# A nanobody against a Pseudonocardia sulfurtransferase

The nanobody covers one face of a helix and the neighbouring loops on a rhodanese-related sulfurtransferase from Pseudonocardia. The patch is mostly nonpolar, with charged side chains along one edge. Every structure and outcome here is computed, and nothing has been measured.

Target sequence: MLNARATLLSPAEAAELVARDEAYLIDIRGAAAREEHGVVPAATVVDRNRLDRTFGRDSAERLDVAADPAKRVIVFCSSERGSGPVAERIARLGYPNVSHIEGGFAGWRAAELPTDAP

Starting nanobody: QVQLVESGGGLVQAGGSLRLSCAASRRNLILFTLAWFRQAPGKEREFVAKINMYSGTTTYGDSVKGRFTISRDKGKNTVYLQMDSLKPEDTAVYYCAARPIFYSGDIPEEYLYWGQGTQVTVSS

The predicted pose of the binder on its target:
């Protein structure tokens, strides 16, 4: 799985890359998770069931976070178990620099990084 | 890439007030501390004030504490410096700067993005 394996970052590493404008941060959690646990204001919410539309190189619905396939995309879910497969799917759509976050949202919050309450 | 643009500088009498603005091109500054520095001719840049864009926590340099107030708007992409009780010693070019909230210093080397500056002149 060498080519499809997404890099796992600590929450602090992810936040620094985002702050330096070296990566986009993507929240792939469903609405229920955001309603229950809150949001990450530095992140763009993306529907994990519409990745082809969001990231597809031929998609008319491609988002700004997917405009440059060489720029790093960091995805997170409630935990890293959920975000790993999604990161690999995005990588297969032509994004060589996809990462996800150790501990997902829970790790981000435990590191005391910016969140907004539900 | 964050672009910062200062405005609001000008000429004001001692004892007067002036409000500076710093507008950022990036939509979300939640991971940043924004600060004001100033530089009088022939001097090094001096820390004036900073605000953590996530927590809202503010810190001031000793020379301006009690006279200057840093704040942000609701959108969090604009920062203000309200300058009251101005003195001729406050005459300088004022720079807006940004650094990640993870850095801890109040020295220019910790700041990644800088505006071009706005002149403030306080007359006697």
């Amino acid at each position: 799985m060498l080519n499809a394996r997404a890099t796992l970052l600590s929450p602090a590493e992810a936040a620094e890359l985002v702050a330096r404008d070296e990566a986009y941060l993507i929240d792939i959690r469903g609405a229920a998770a955001r309603e229950e646990h809150g949001v990450v204001p530095a992140a763009t919410v993306v529907d994990r069931n519409r990745l082809d539309r969001t990231f597809g190189r031929d998609s008319a619905e491609r988002l700004d976070v997917a405009a440059d396939p060489a720029k790093r995309v960091i995805v997170f879910c409630s935990s890293e178990r959920g975000s790993g497969p999604v990161a690999e799917r995005i990588a297969r759509l032509g994004y060589p620099n996809v990462s996800h976050i150790e501990g997902g949202f829970a790790g981000w919050r435990a590191a005391e990084l910016p969140t907004d309450a539900p | 890439q964050v672009q910062l643009v200062e405005s609001g500088g000008g000429l004001v009498q001692a004892g007067g007030s002036l409000r500076l603005s710093c507008a950022a091109s990036r939509r979300n500054l939640i991971l940043f501390t924004l600060a004001w520095f100033r530089q009088a001719p022939g001097k090094e840049r001096e820390f004036v004030a900073k605000i953590n864009m996530y927590s809202g926590t503010t810190t001031y340099g000793d020379s301006v504490k009690g006279r200057f107030t840093i704040s942000r708007d609701k959108g969090k992409n604009t920062v203000y410096l309200q300058m009251d009780s101005l003195k001729p010693e406050d005459t300088a070019v004022y720079y807006c700067a940004a650094r990640p909230i993870f850095y801890s210093g109040d020295i220019p080397e910790e700041y990644l993005y800088w505006g071009q500056g706005t002149q403030v002149t306080v007359s006697s």

Numbering is sequential along each chain rather than by an antibody scheme. The target helix presents Ala15, Val18 and Ala19, bordered by Glu16, Arg20 and the adjoining Asp21, while target loops supply Pro41, Ala42, Leu113 and Pro114. Each trial mutates the best nanobody so far, called the template.

## CDR1 and CDR3 along the helix

Trial 1 makes Leu31Phe and Phe32Val in CDR1, and predicted binding is reduced. In the template, Leu31 nestles among target Val18, Ala19, Ala42 and Pro114, and Phe32 rests on Ala19. The variant cannot be placed reliably, so crowding at 31 and lost coverage at 32 are only possibilities.

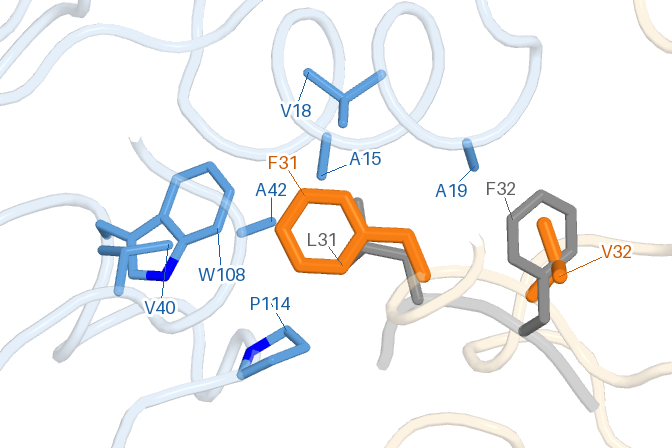
Leu31Phe and Phe32Val, with old side chains gray, new ones orange, and target residues including Val18, Ala19 and Pro114 blue. Only one of the repeated predictions is pictured each time, with dashes for its possible hydrogen bonds; the text counts only contacts that most of the models share.

In trial 2, Tyr103Leu and Tyr113Phe in CDR3 are expected to reduce affinity. Both tyrosines hydrogen-bond to target Arg20, Tyr113 to its backbone. Neither replacement has a hydroxyl, which may matter, but the model yields no dependable pose to check.

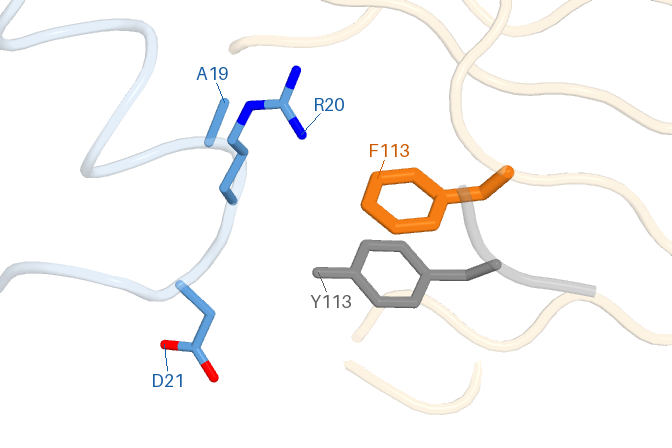
Tyr113Phe beside target Ala19, Arg20 and Asp21.

Trial 3 pairs Arg26Asn with Asn28Gly in CDR1 and reduces predicted binding. The template's Arg26 hydrogen-bonds to the target backbone at Val18 and Ala19, and Asn28 does so at Pro41. Shorter residues plausibly lose that reach, although the variant's placement is uncertain.

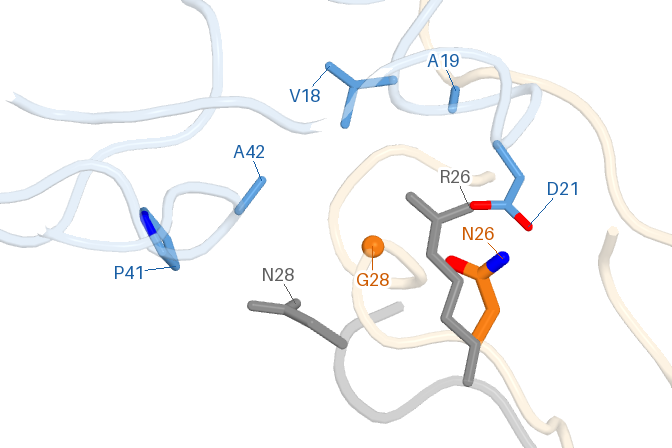
Arg26Asn and Asn28Gly near target Val18, Ala19 and Pro41.

With Pro100Ile in CDR3, trial 4 improves predicted binding. Proline touches target Ala19, whereas isoleucine also reaches Glu16, so the branched side chain probably covers the helix better. Meanwhile the binder's Tyr103 moves its hydrogen bond from target Arg20 to Glu16. This variant replaces the starting design as the template.

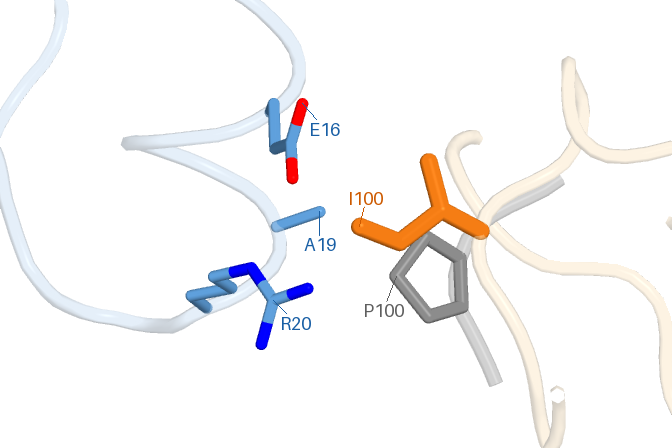
Pro100Ile with target Glu16, Ala19 and Arg20.

## CDR2 and the charged edge

Trial 5 combines Tyr54Thr in CDR2 with Tyr103Phe, and predicted binding is greatly reduced. The mutations remove a ring lying against target Pro114 and a hydroxyl bonded to target Glu16. Either loss could matter, and no trustworthy pose emerges.

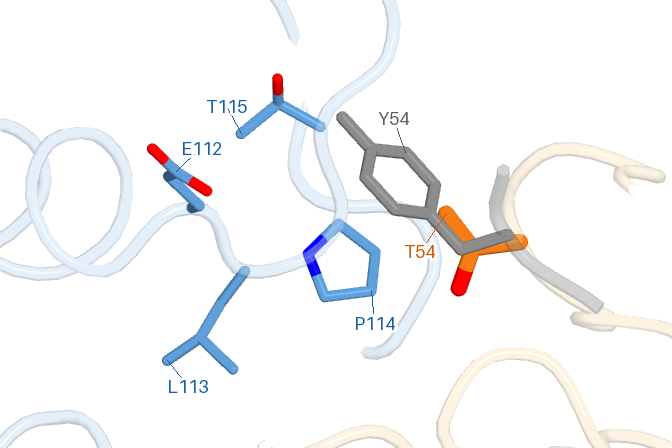
Tyr54Thr beside target Leu113, Pro114 and Thr115.

Ile100Thr and Tyr103Thr, in trial 6, are expected to reduce affinity. Thr100 keeps target Ala19 but loses Glu16, and Thr103 makes no lasting contact. The binder's Leu112 also comes off target Arg20, suggesting a generally looser fit along the helix.

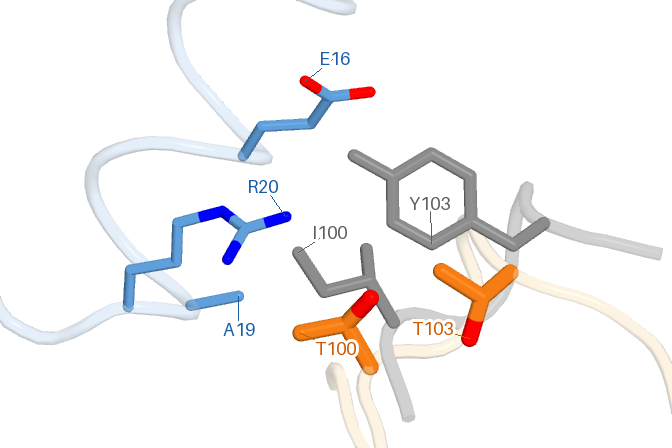
Ile100Thr and Tyr103Thr with target Glu16, Ala19 and Arg20.

Trial 7 makes Leu112Glu in CDR3, which reduces predicted binding. Packing against target Arg20 gives way to a salt bridge, while binder Arg26 and Ile100 gain packing on target Ala19 and Arg20 respectively. These contacts do not explain the result, though an exposed ion pair may fail to repay the cost of shedding water.

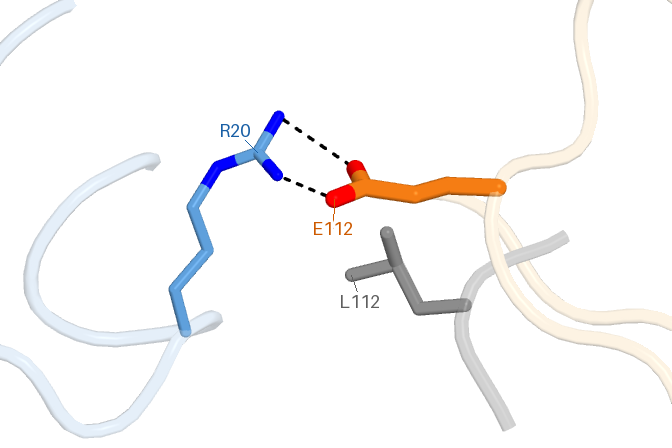
Leu112Glu next to target Arg20.

In trial 8, Ile100Glu and Tyr103Glu sharply reduce predicted binding. Both template residues contact target Glu16, one by packing and the other by a hydrogen bond. Repulsion between carboxylates is a reasonable inference, but the variant has no reliable pose of its own.

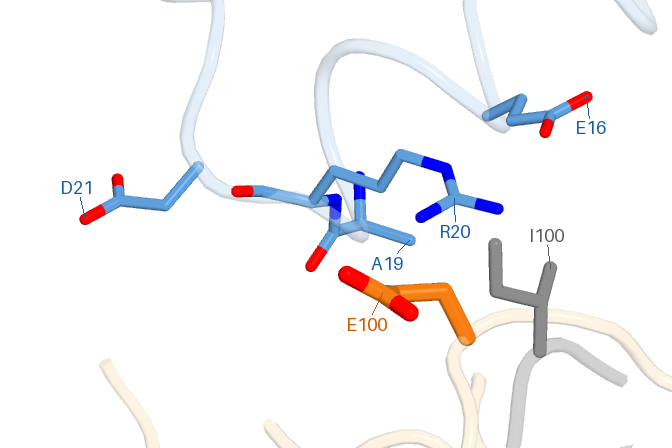
Ile100Glu, laid onto the earlier design's pose, near target Glu16, Ala19 and Arg20.

## The loops at target Pro41 and Pro114

Trial 9 introduces Asn28Phe in CDR1 and Phe102Thr in CDR3, and is expected to enhance affinity. Position 28 trades its backbone hydrogen bond for packing on target Pro41 and Ala42, a nonpolar surface suited to a ring. Position 102 leaves target Ala15, Glu16 and Leu113 for Ala12, and binder Tyr54 picks up Leu113. Neither mutation can be credited alone, and both join Ile100 in the template.

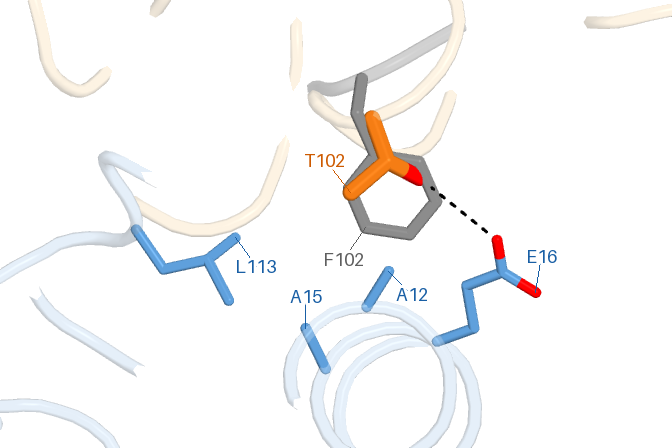
Phe102Thr among target Ala12, Ala15, Glu16 and Leu113.

For Tyr54Glu with Leu112Phe, trial 10, predicted binding is much reduced. The template's Tyr54 lies against target Leu113 and Pro114, and Leu112 against target Arg20. A carboxylate probably suits that nonpolar loop poorly, but the complex is too uncertain to exclude trouble from the bulkier Phe112.

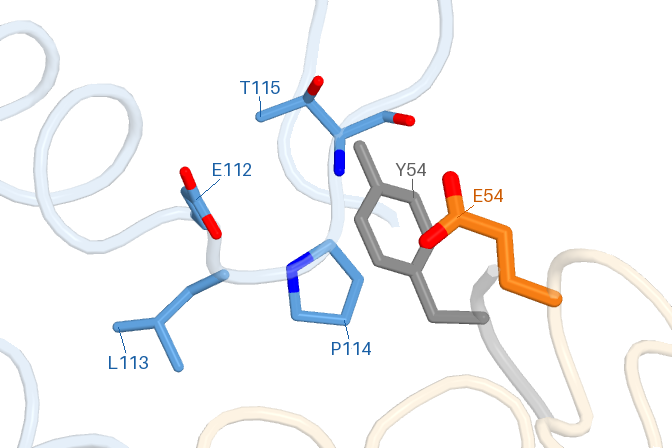
Tyr54Glu beside the target's Glu112, Leu113 and Pro114.

Trial 11 brings together Leu31Pro, Tyr54Phe, Ile100Val and Thr102Tyr, and is expected to reduce affinity greatly. In the template, Leu31 fills its niche, now including target Trp108, Tyr54 covers the Pro114 loop, and Ile100 and Thr102 line the helix. Proline could distort CDR1, but with four mutations and no credible pose the cause stays open.

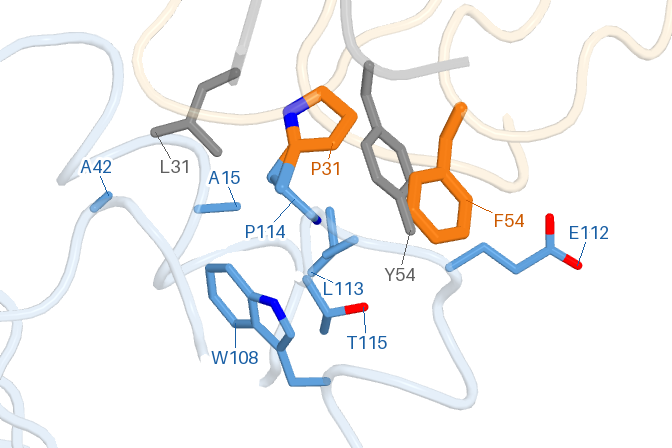
Leu31Pro and Tyr54Phe with target Ala42, Trp108 and Pro114.

## The binder's periphery and the CDR1 face

Trial 12 makes Asn52Ser in CDR2 and Glu109Gly in CDR3, and predicted binding is improved. Neither position holds a steady contact with the target before or after, so the contacts offer no explanation. Both mutations enter the template.

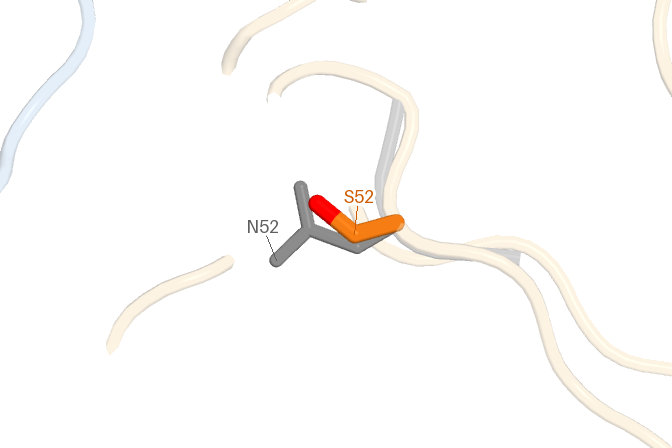
Asn52Ser, with no target residue close enough to draw.

Ile30Met, Tyr103Ser, Glu110Asp and Leu112Glu, in trial 13, are together expected to enhance affinity. In CDR1, Met30 sits on target Pro41 and Pro114 as isoleucine does. In CDR3, Ser103 gives up the tyrosine's current packing on target Glu16 and hydrogen bond to Arg20, Asp110 remains out of steady contact, and Glu112 forms a salt bridge with Arg20.

Elsewhere, binder Phe28 shifts from target Pro41 to Val18, Thr102 gains target Glu16, and Leu31 loses target Ala42. Since Leu112Glu alone is unfavourable in trial 7, either its effect depends on context or its companions outweigh it. All four are carried forward.

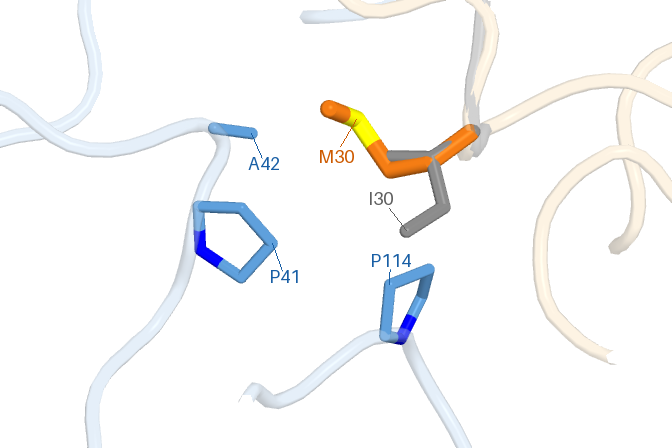
Ile30Met with target Pro41, Ala42 and Pro114.

Trial 14 applies the reversions Phe28Asn and Glu112Leu, which strongly reduce predicted binding. Asn28 touches target Pro41 and bonds to its backbone, but lacks the ring's contacts with Val18 and Ala42. Leu112 exchanges the salt bridge for packing on target Arg20. Binder Arg26 regains a hydrogen bond to the target's Val18 backbone and Leu31 regains Ala42, apparently without compensating for the ring, the charge or both.

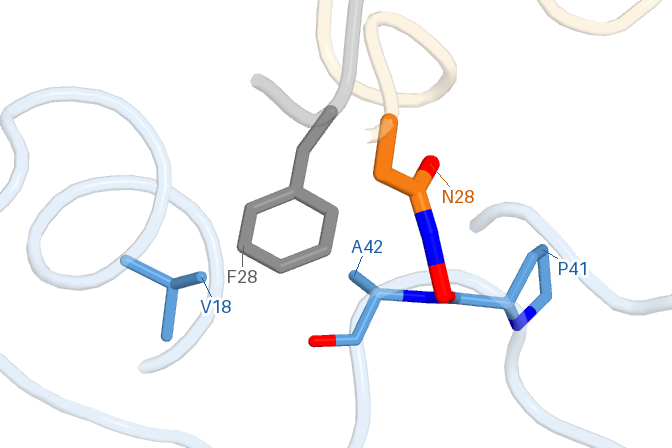
Phe28Asn near target Val18, Pro41 and Ala42.

With Met30Ile and Phe32Tyr, trial 15 is expected to reduce affinity. Position 30 keeps target Pro41 and Pro114, while Tyr32 stays on target Ala19 and adds a hydrogen bond to its backbone. The contacts leave the decline unexplained, and the template stands.

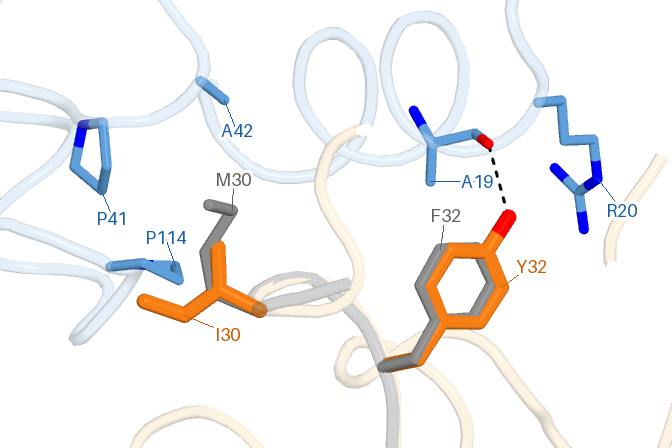
Met30Ile and Phe32Tyr with target Ala19, Pro41 and Pro114.

## The whole interface

The best design comes from trial 13, with a confidently modelled interface and predicted binding greatly improved over the start. It carries Asn28Phe, Ile30Met, Asn52Ser, Pro100Ile, Phe102Thr, Tyr103Ser, Glu109Gly, Glu110Asp and Leu112Glu.

Final nanobody: QVQLVESGGGLVQAGGSLRLSCAASRRFLMLFTLAWFRQAPGKEREFVAKISMYSGTTTYGDSVKGRFTISRDKGKNTVYLQMDSLKPEDTAVYYCAARIITSSGDIPGDYEYWGQGTQVTVSS

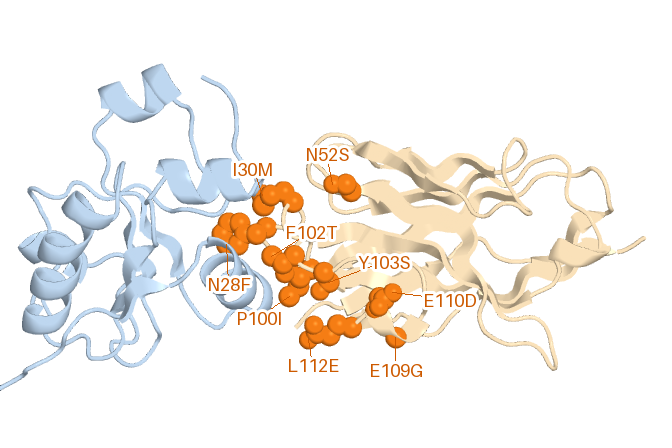
The final complex, with the target pale blue, the binder pale orange, and side chains that differ from the start as orange spheres.

The predictions favour broad nonpolar coverage. Binder Phe28, Met30, Leu31 and Phe32 span the target helix and adjacent loops, while Tyr54 and Ile101 cover target Leu113 and Pro114. Ile100 lies along the helix and is the only improvement isolated by a single mutation.

Around that core, the favoured design has polar contacts. Binder Arg26 and Tyr54 hydrogen-bond to the target backbone at Ala19 and Thr115 respectively, and Thr102 bonds to target Glu16. Binder Arg27 pairs with target Asp21, and binder Glu112 with target Arg20, though that glutamate is favoured only alongside other mutations.

Judging from combined mutations, the predictions disfavour acidic or small polar residues at binder positions 54 and 100, replacing Leu31 with phenylalanine or proline, and shortening the side chains at 26 and 28. An added hydrogen bond or salt bridge does not by itself ensure better predicted binding.